Designing a minibinder against a Fic family protein

A leucine near the C terminus of the target, a Fic family protein from Pseudomonadota, sits between the first and third helices of a 92-residue minibinder. The structures here are computed, and each outcome comes from comparing predicted interfaces, with nothing measured.

Target: MYPPSYPPSYPQAIKLLTSLNNYDNQVITRQEWMDLLGLKDSRNFRKVYLNPALTAGLIEMTIPDKPNSPNQQYRLTTLGKAVVK

Starting design: SSKEREAILYVANGNADYINGEGKLESVKEIAEKIEKNLGISKSRAYEILEIVYEGYKELYEKNRNRFTKEQREKLEEIIKFLEELKKYLSQ

Co-folded model of the target and the binder:
Amino acid sequence: MYPPSYPPSYPQAIKLLTSLNNYDNQVITRQEWMDLLGLKDSRNFRKVYLNPALTAGLIEMTIPDKPNSPNQQYRLTTLGKAVVK
Amino acid sequence: SSKEREAILYVANGNADYINGEGKLESVKEIAEKIEKNLGISKSRAYEILEIVYEGYKELYEKNRNRFTKEQREKLEEIIKFLEELKKYLSQ
Repeated sequence: MYPPSYPPSYPQAIKLLTSLNNYDNQVITRQEWMDLLGLKDSRNFRKVYLNPALTAGLIEMTIPDKPNSPNQQYRLTTLGKAVVK
Repeated sequence: SSKEREAILYVANGNADYINGEGKLESVKEIAEKIEKNLGISKSRAYEILEIVYEGYKELYEKNRNRFTKEQREKLEEIIKFLEELKKYLSQ
């Protein structure tokens, strides 16, 4: 069975991916990303923006073996790039 | 286009549980019909969107193959079979 609806955060997903697509570097840390978007609540950012994008395969970790690494960064996947092109 | 971005996100979010090992992969025809009905995108275009999404999944899985559990390797095989079936509809 196909899931019944888009997530309520569709505009937020586009905003997230677009901001990374326009970023000078191909990779960004969580804090840099929050700063870029003007967001201060780290738990909410992970829940509403970061984790859904990871789960949907739109972004990926640069250090997947250490998900909680303080040096963790994120980049767009090929699928994520297709969304914002 | 805006509709294409919406459709990609629709499929990607709809398959999130499947990607994490919790959901069930629907057939190519079943997913294409839902895209057409719910988003107003032709079946021909829906098949093209499915190719974009599932080729992206295949790439992501292959990139991480050395870290895979048995379940994740089985999901890669299912994605490959899905893409093989999809080719039939893309050639029409």

That leucine is target L79, covered by binder I8 from helix 1 and V53 and Y57 from helix 3. Nearby, binder L9 lies among target Y10, I14, L58 and V83. Further along helix 3 the contacts turn polar, with binder K63 and R67 forming salt bridges to target E60 and D65. This is the initial working design, and each candidate is built on and compared with the working design of the moment.

The first candidate, E26W with K34M, ranks lower. Neither the loop position nor the helix 2 position has a stable contact to lose, and the variant cannot be placed reliably, so contacts do not explain the result.

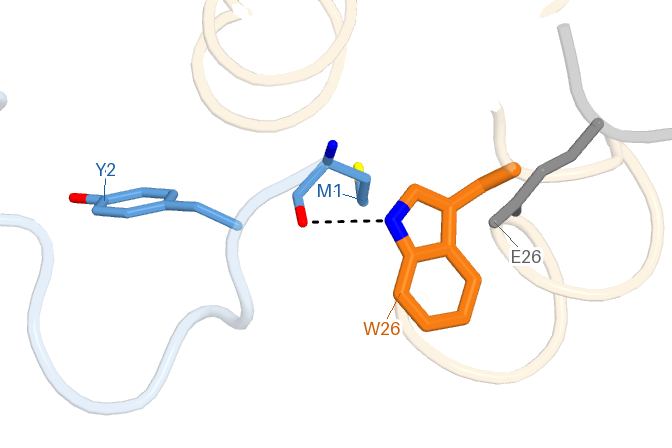
E26W with target M1 and Y2, the old side chain gray, the new one orange and target residues blue. Dashes in these pictures mark polar contacts in a single prediction; the discussion ignores those that don't recur across predictions.

R5N, A7Q, L9M and E59Q come out far behind in the prediction. They alter both the leucine in the hydrophobic patch and the arginine against target V83, and replace the glutamate hydrogen-bonded to target T78. Any of these could matter, but the new arrangement is uncertain.

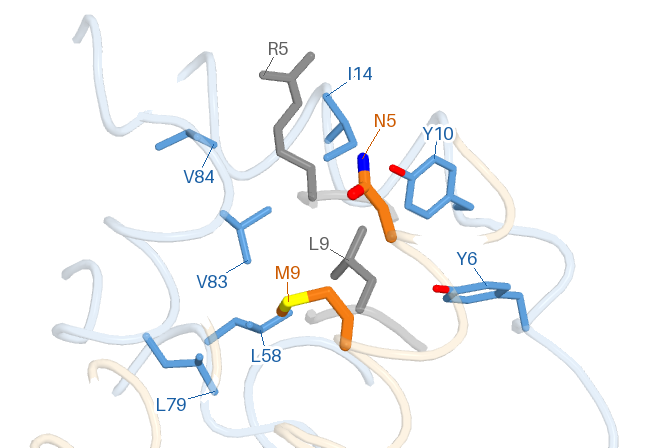
L9M and R5N in superposition, with target Y10, I14, L58 and V83.

E6V, I52V, V53A and Y57N rank far lower. No dependable pose emerges, but shrinking binder V53 and Y57 together plausibly strips nonpolar cover from target L79.

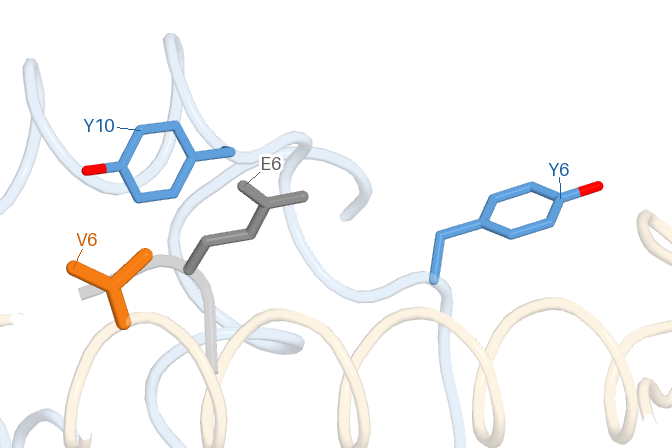
E6V with target Y6 and Y10.

With L9K, A12I, I19Y and E59R, the design is much less likely to bind, by the model. Its placement is unresolved. One suspect is binder K9, which would bring a charge among target I14, L58 and V83, where losing its water would be costly.

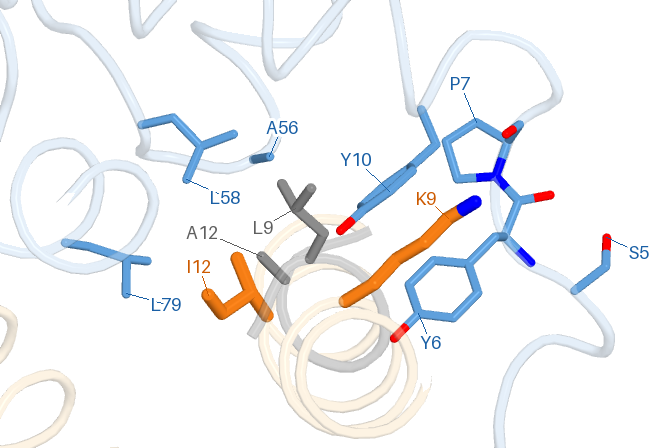
L9K and A12I in superposition, with target Y10, A56, L58 and L79.

R5K, V53Q and R67K are predicted to be deleterious. Glutamine would put an amide against target L79, and lysine may not reproduce arginine's combined hold on target D65 and the P64 backbone. Without a trustworthy pose, both ideas remain conjecture.

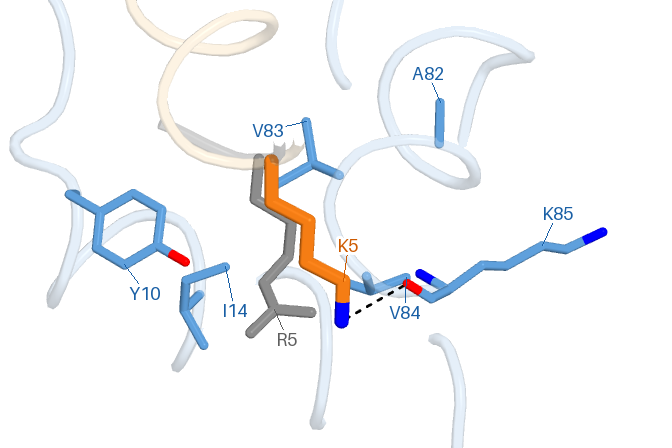
R5K with target Y10, I14 and V83.

E6Y, L9A, L39Y and L60V fall far behind in the prediction. The complex is poorly defined, though alanine at binder position 9 would probably leave empty much of the space that leucine fills.

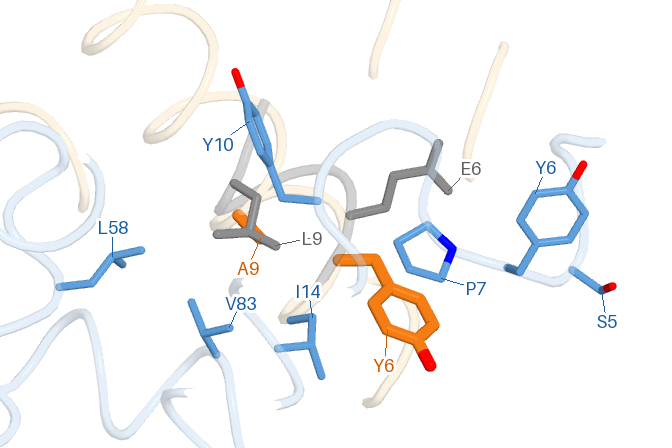
L9A and E6Y with target Y6, Y10, I14 and V83.

The candidate carrying Y10N, V11A and R67N ranks lower. Of the three original binder residues, only R67 steadily touches the target. The new pose is uncertain, but a neutral asparagine cannot keep the salt bridge to target D65.

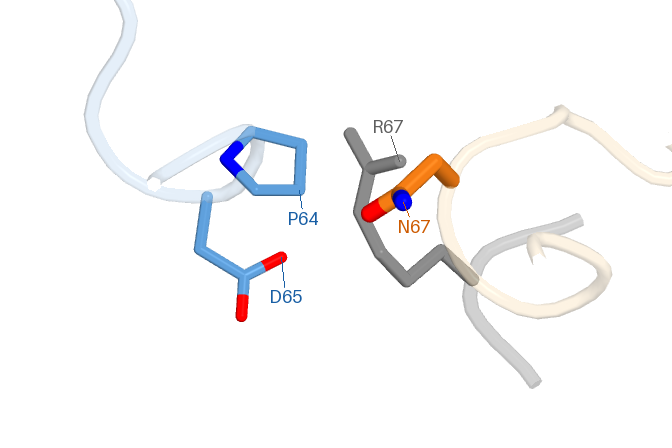
R67N in superposition, with target P64 and D65.

S2Y with E26P is predicted to be deleterious. Binder S2 only grazes target Y10, E26 has no lasting partner, and the variant has no clear placement, leaving the cause open.

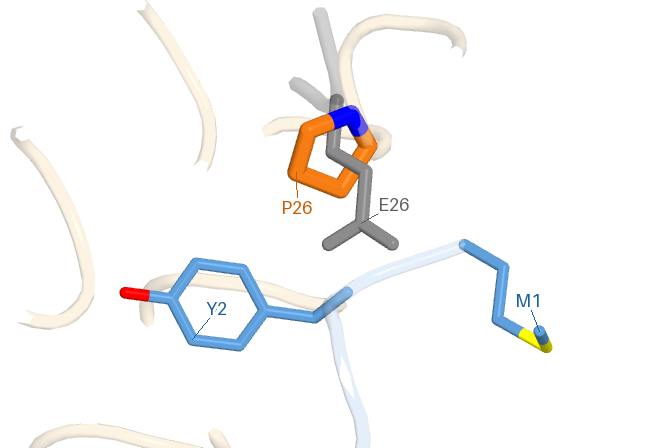
E26P in superposition, with target M1 and Y2.

E6M, L39M, E59Q and N64Y come out behind in the prediction. Binder E6 rests on target Y6 and Y10, E59 bonds to target T78, and N64 brushes target P64. The variant is modelled too uncertainly to say which contact suffers.

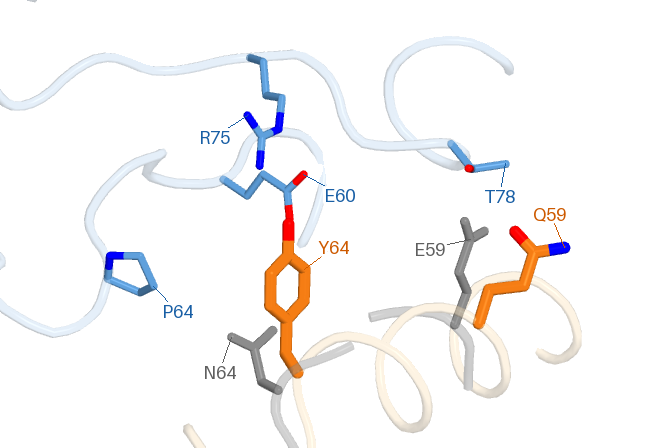
N64Y and E59Q in superposition, with target E60, P64 and T78.

S2H, E26N and L60E rank far lower. Binder L60 lightly touches target G57, E60 and T77, so a glutamate there might be repelled by the target's own, although there is no reliable pose to check.

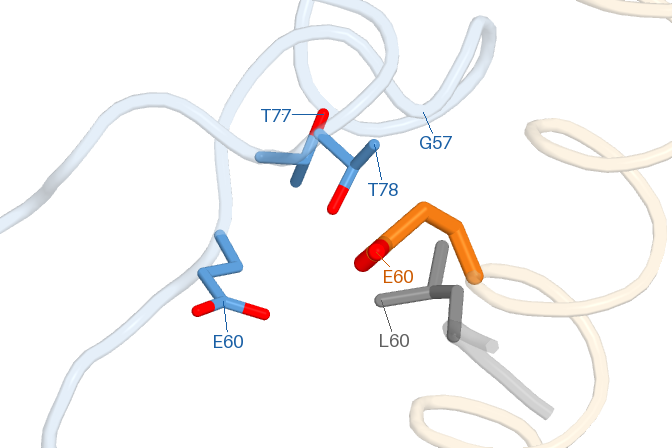
L60E with target G57, E60 and T77.

E26D and I31H make binding less likely, by the model. Neither original residue holds the target, and the variant's position is undetermined. Histidine might disturb the packing of helix 2, but the contacts offer no explanation.

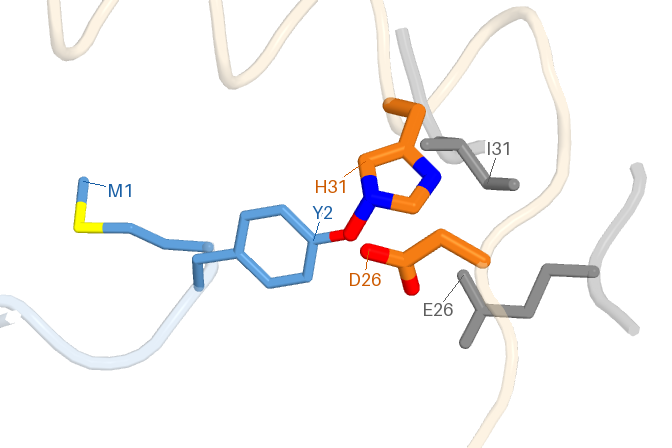
E26D and I31H with target M1 and Y2.

I52L, L60N and N64Q come out ahead in the prediction and become the working design. Where binder N64 only skimmed target P64, Q64 lies against target E60, M61 and P64 and hydrogen-bonds to the M61 backbone, presumably thanks to its extra methylene. Binder L52 and N60 remain marginal contacts, which points to Q64 without isolating it. The binder also shifts: I19 meets target T55, R67 meets target L54, and N13 leaves target P7.

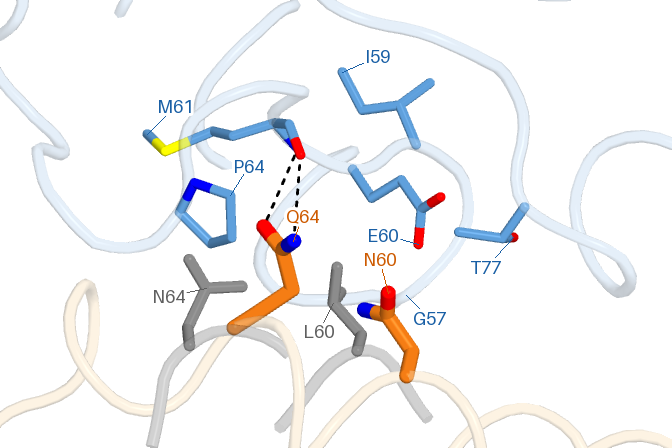
N64Q and L60N in superposition, with target G57, E60, M61 and P64.

R5I, A16Q, D17R and R67N rank lower. Binder N67 trades the contact with target L54 for target P67 and a hydrogen bond to the P64 backbone, while binder Q16 keeps target T55 but loses A56. As the pose moves, binder L9 leaves target I14 and V83, and binder Y57 loses its bond to the target A56 backbone. These losses probably outweigh the gains, which include binder I5 reaching target Y10.

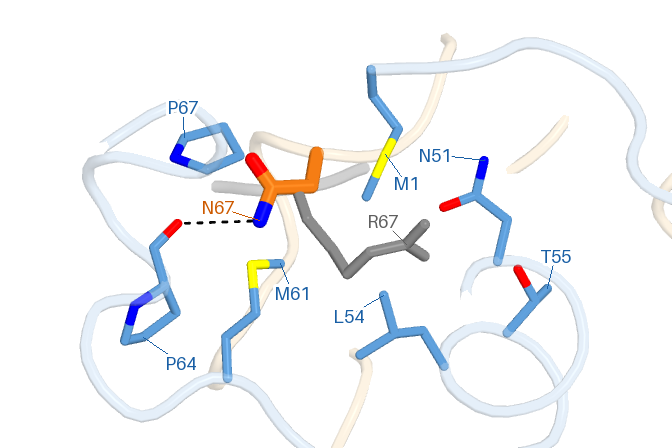
R67N with target L54, P64 and P67.

E6Q, L9V and V53F are predicted to be deleterious. Binder Q6 and F53 keep their predecessors' partners, but the shorter V9 no longer reaches target I14, and binder I8 comes off target L79. Thinner hydrophobic packing is a reasonable reading.

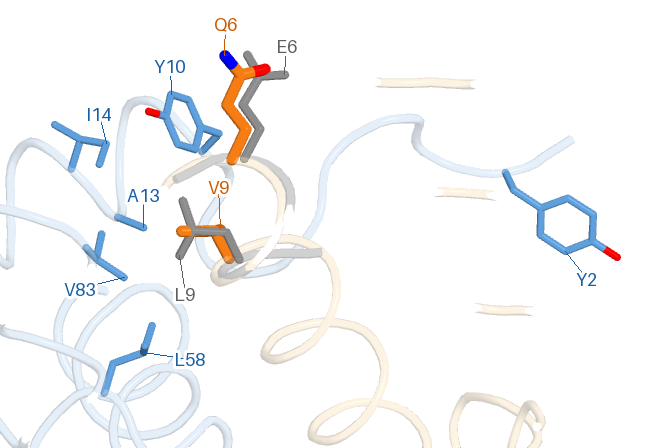
L9V and E6Q with target Y10, I14 and V83.

K3R, A16K, I31V and R67F rank far higher and are all carried forward. Binder F67 spreads over target L54, T55 and M61, where arginine met only L54, and a flat nonpolar ring seems well suited to that surface. Binder K16 adds target P52 to T55 and A56, probably through its long aliphatic stem. Elsewhere, binder N66 gains a hydrogen bond to the target D65 backbone. Binder R3 and V31 make no stable contact, so F67 and K16 are the likelier contributors.

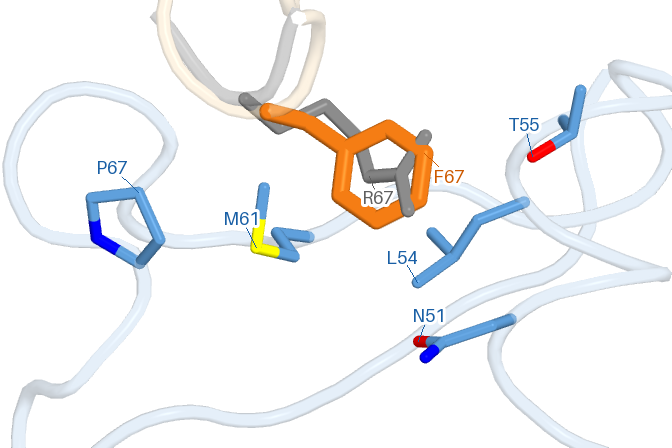
R67F with target L54, T55 and M61.

L39Y with Y57Q is much more likely to bind, by the model, and becomes the working design. Binder Y39 rests on target P7, whereas leucine touched target Y6. Binder Q57 keeps both the packing and the backbone hydrogen bond at target A56, and binder N60 now settles on target G57 and bonds to the L54 backbone. Removing the ring at position 57 may let helix 3 seat more snugly, even as binder L52 loses target L79, but the two substitutions cannot be separated.

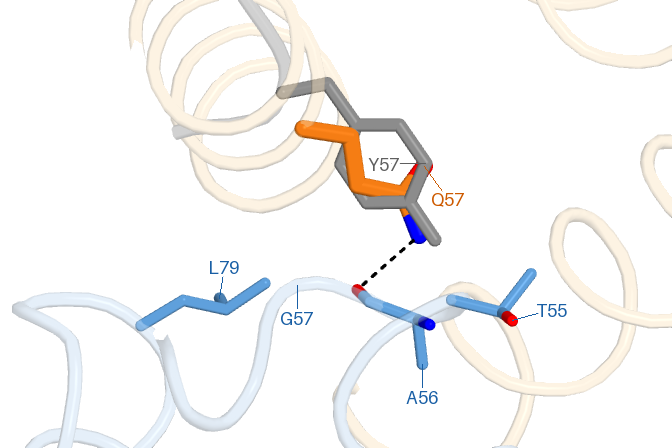
Y57Q with target T55, A56, G57 and L79.

N60L and N66G come out behind in the prediction. Leucine still touches target G57 but has no amide for the target L54 backbone, while glycine gives up the bond to target D65 and most contact with P67. Binder E59 also ends up near the like-charged target E60. The lost hydrogen bonds are a likely cost.

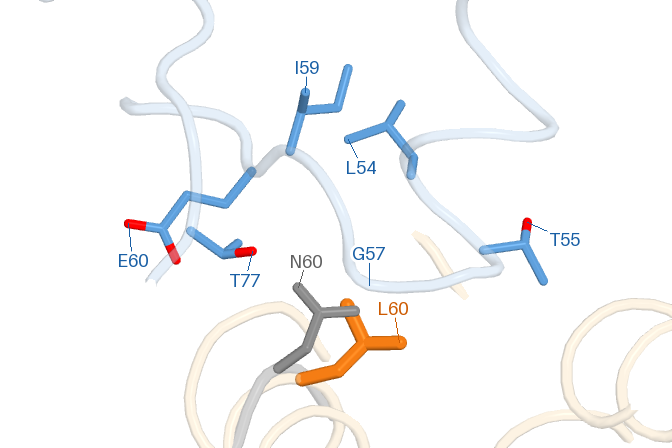
N60L with target L54, G57 and E60.

E6V, K16V and F68L are predicted to be strongly deleterious. Binder V16 exchanges target P52 for P7, and L68 loses the phenylalanine's contact with target T55. In the shifted pose, binder I19 also leaves T55 and binder Y39 leaves P7. Helix 1 picks up target I14, L58 and A82, apparently too little to repay the loss of cover around T55.

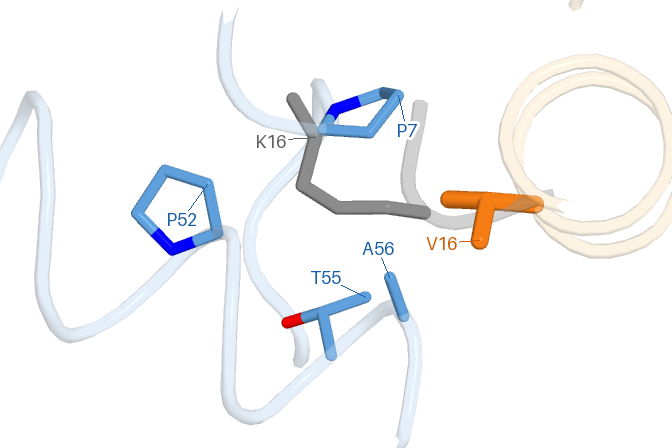
K16V with target P7, P52, T55 and A56.

The best design overall therefore carries K3R, A16K, I31V, L39Y, I52L, Y57Q, L60N, N64Q and R67F. It ranks far higher than the start, and its interface is predicted with confidence.

Final design: SSREREAILYVANGNKDYINGEGKLESVKEVAEKIEKNYGISKSRAYEILELVYEGQKENYEKQRNFFTKEQREKLEEIIKFLEELKKYLSQ

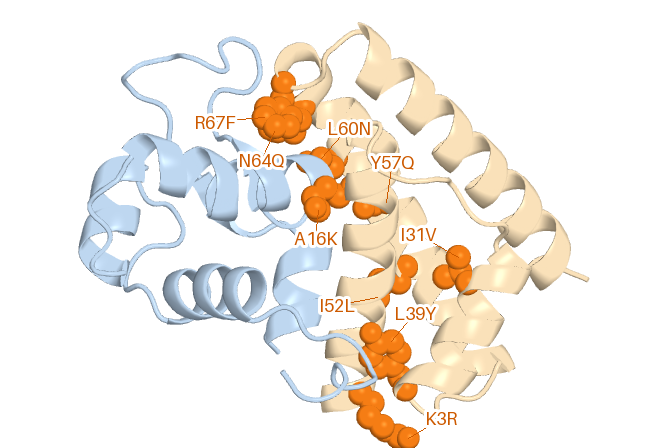
The final complex, with the target pale blue, the binder pale orange and side chains that differ from the start as orange spheres.

The predictions favor a binder that covers two largely nonpolar patches and hydrogen-bonds to exposed target backbone, though every preference is inferred from grouped substitutions. The patch of target Y10, I14, L79 and V83 takes binder L9, I8 and V53, helped by R5. The patch of target P52, L54, T55, A56 and M61 takes an aromatic ring at binder position 67 and a lysine at 16, with binder I19 and F68 around the threonine. At the edge, binder N38 and Y39 cover target P7.

Along helix 3 the predictions favor neutral amides, with binder Q57, N60, Q64 and N66 bonding to the backbone of target A56, L54, M61 and D65, respectively. They disfavor combinations that replace binder L9 or V53, put an acid at binder position 60, remove the amides at 60 and 66, or shorten the side chains that surround target T55.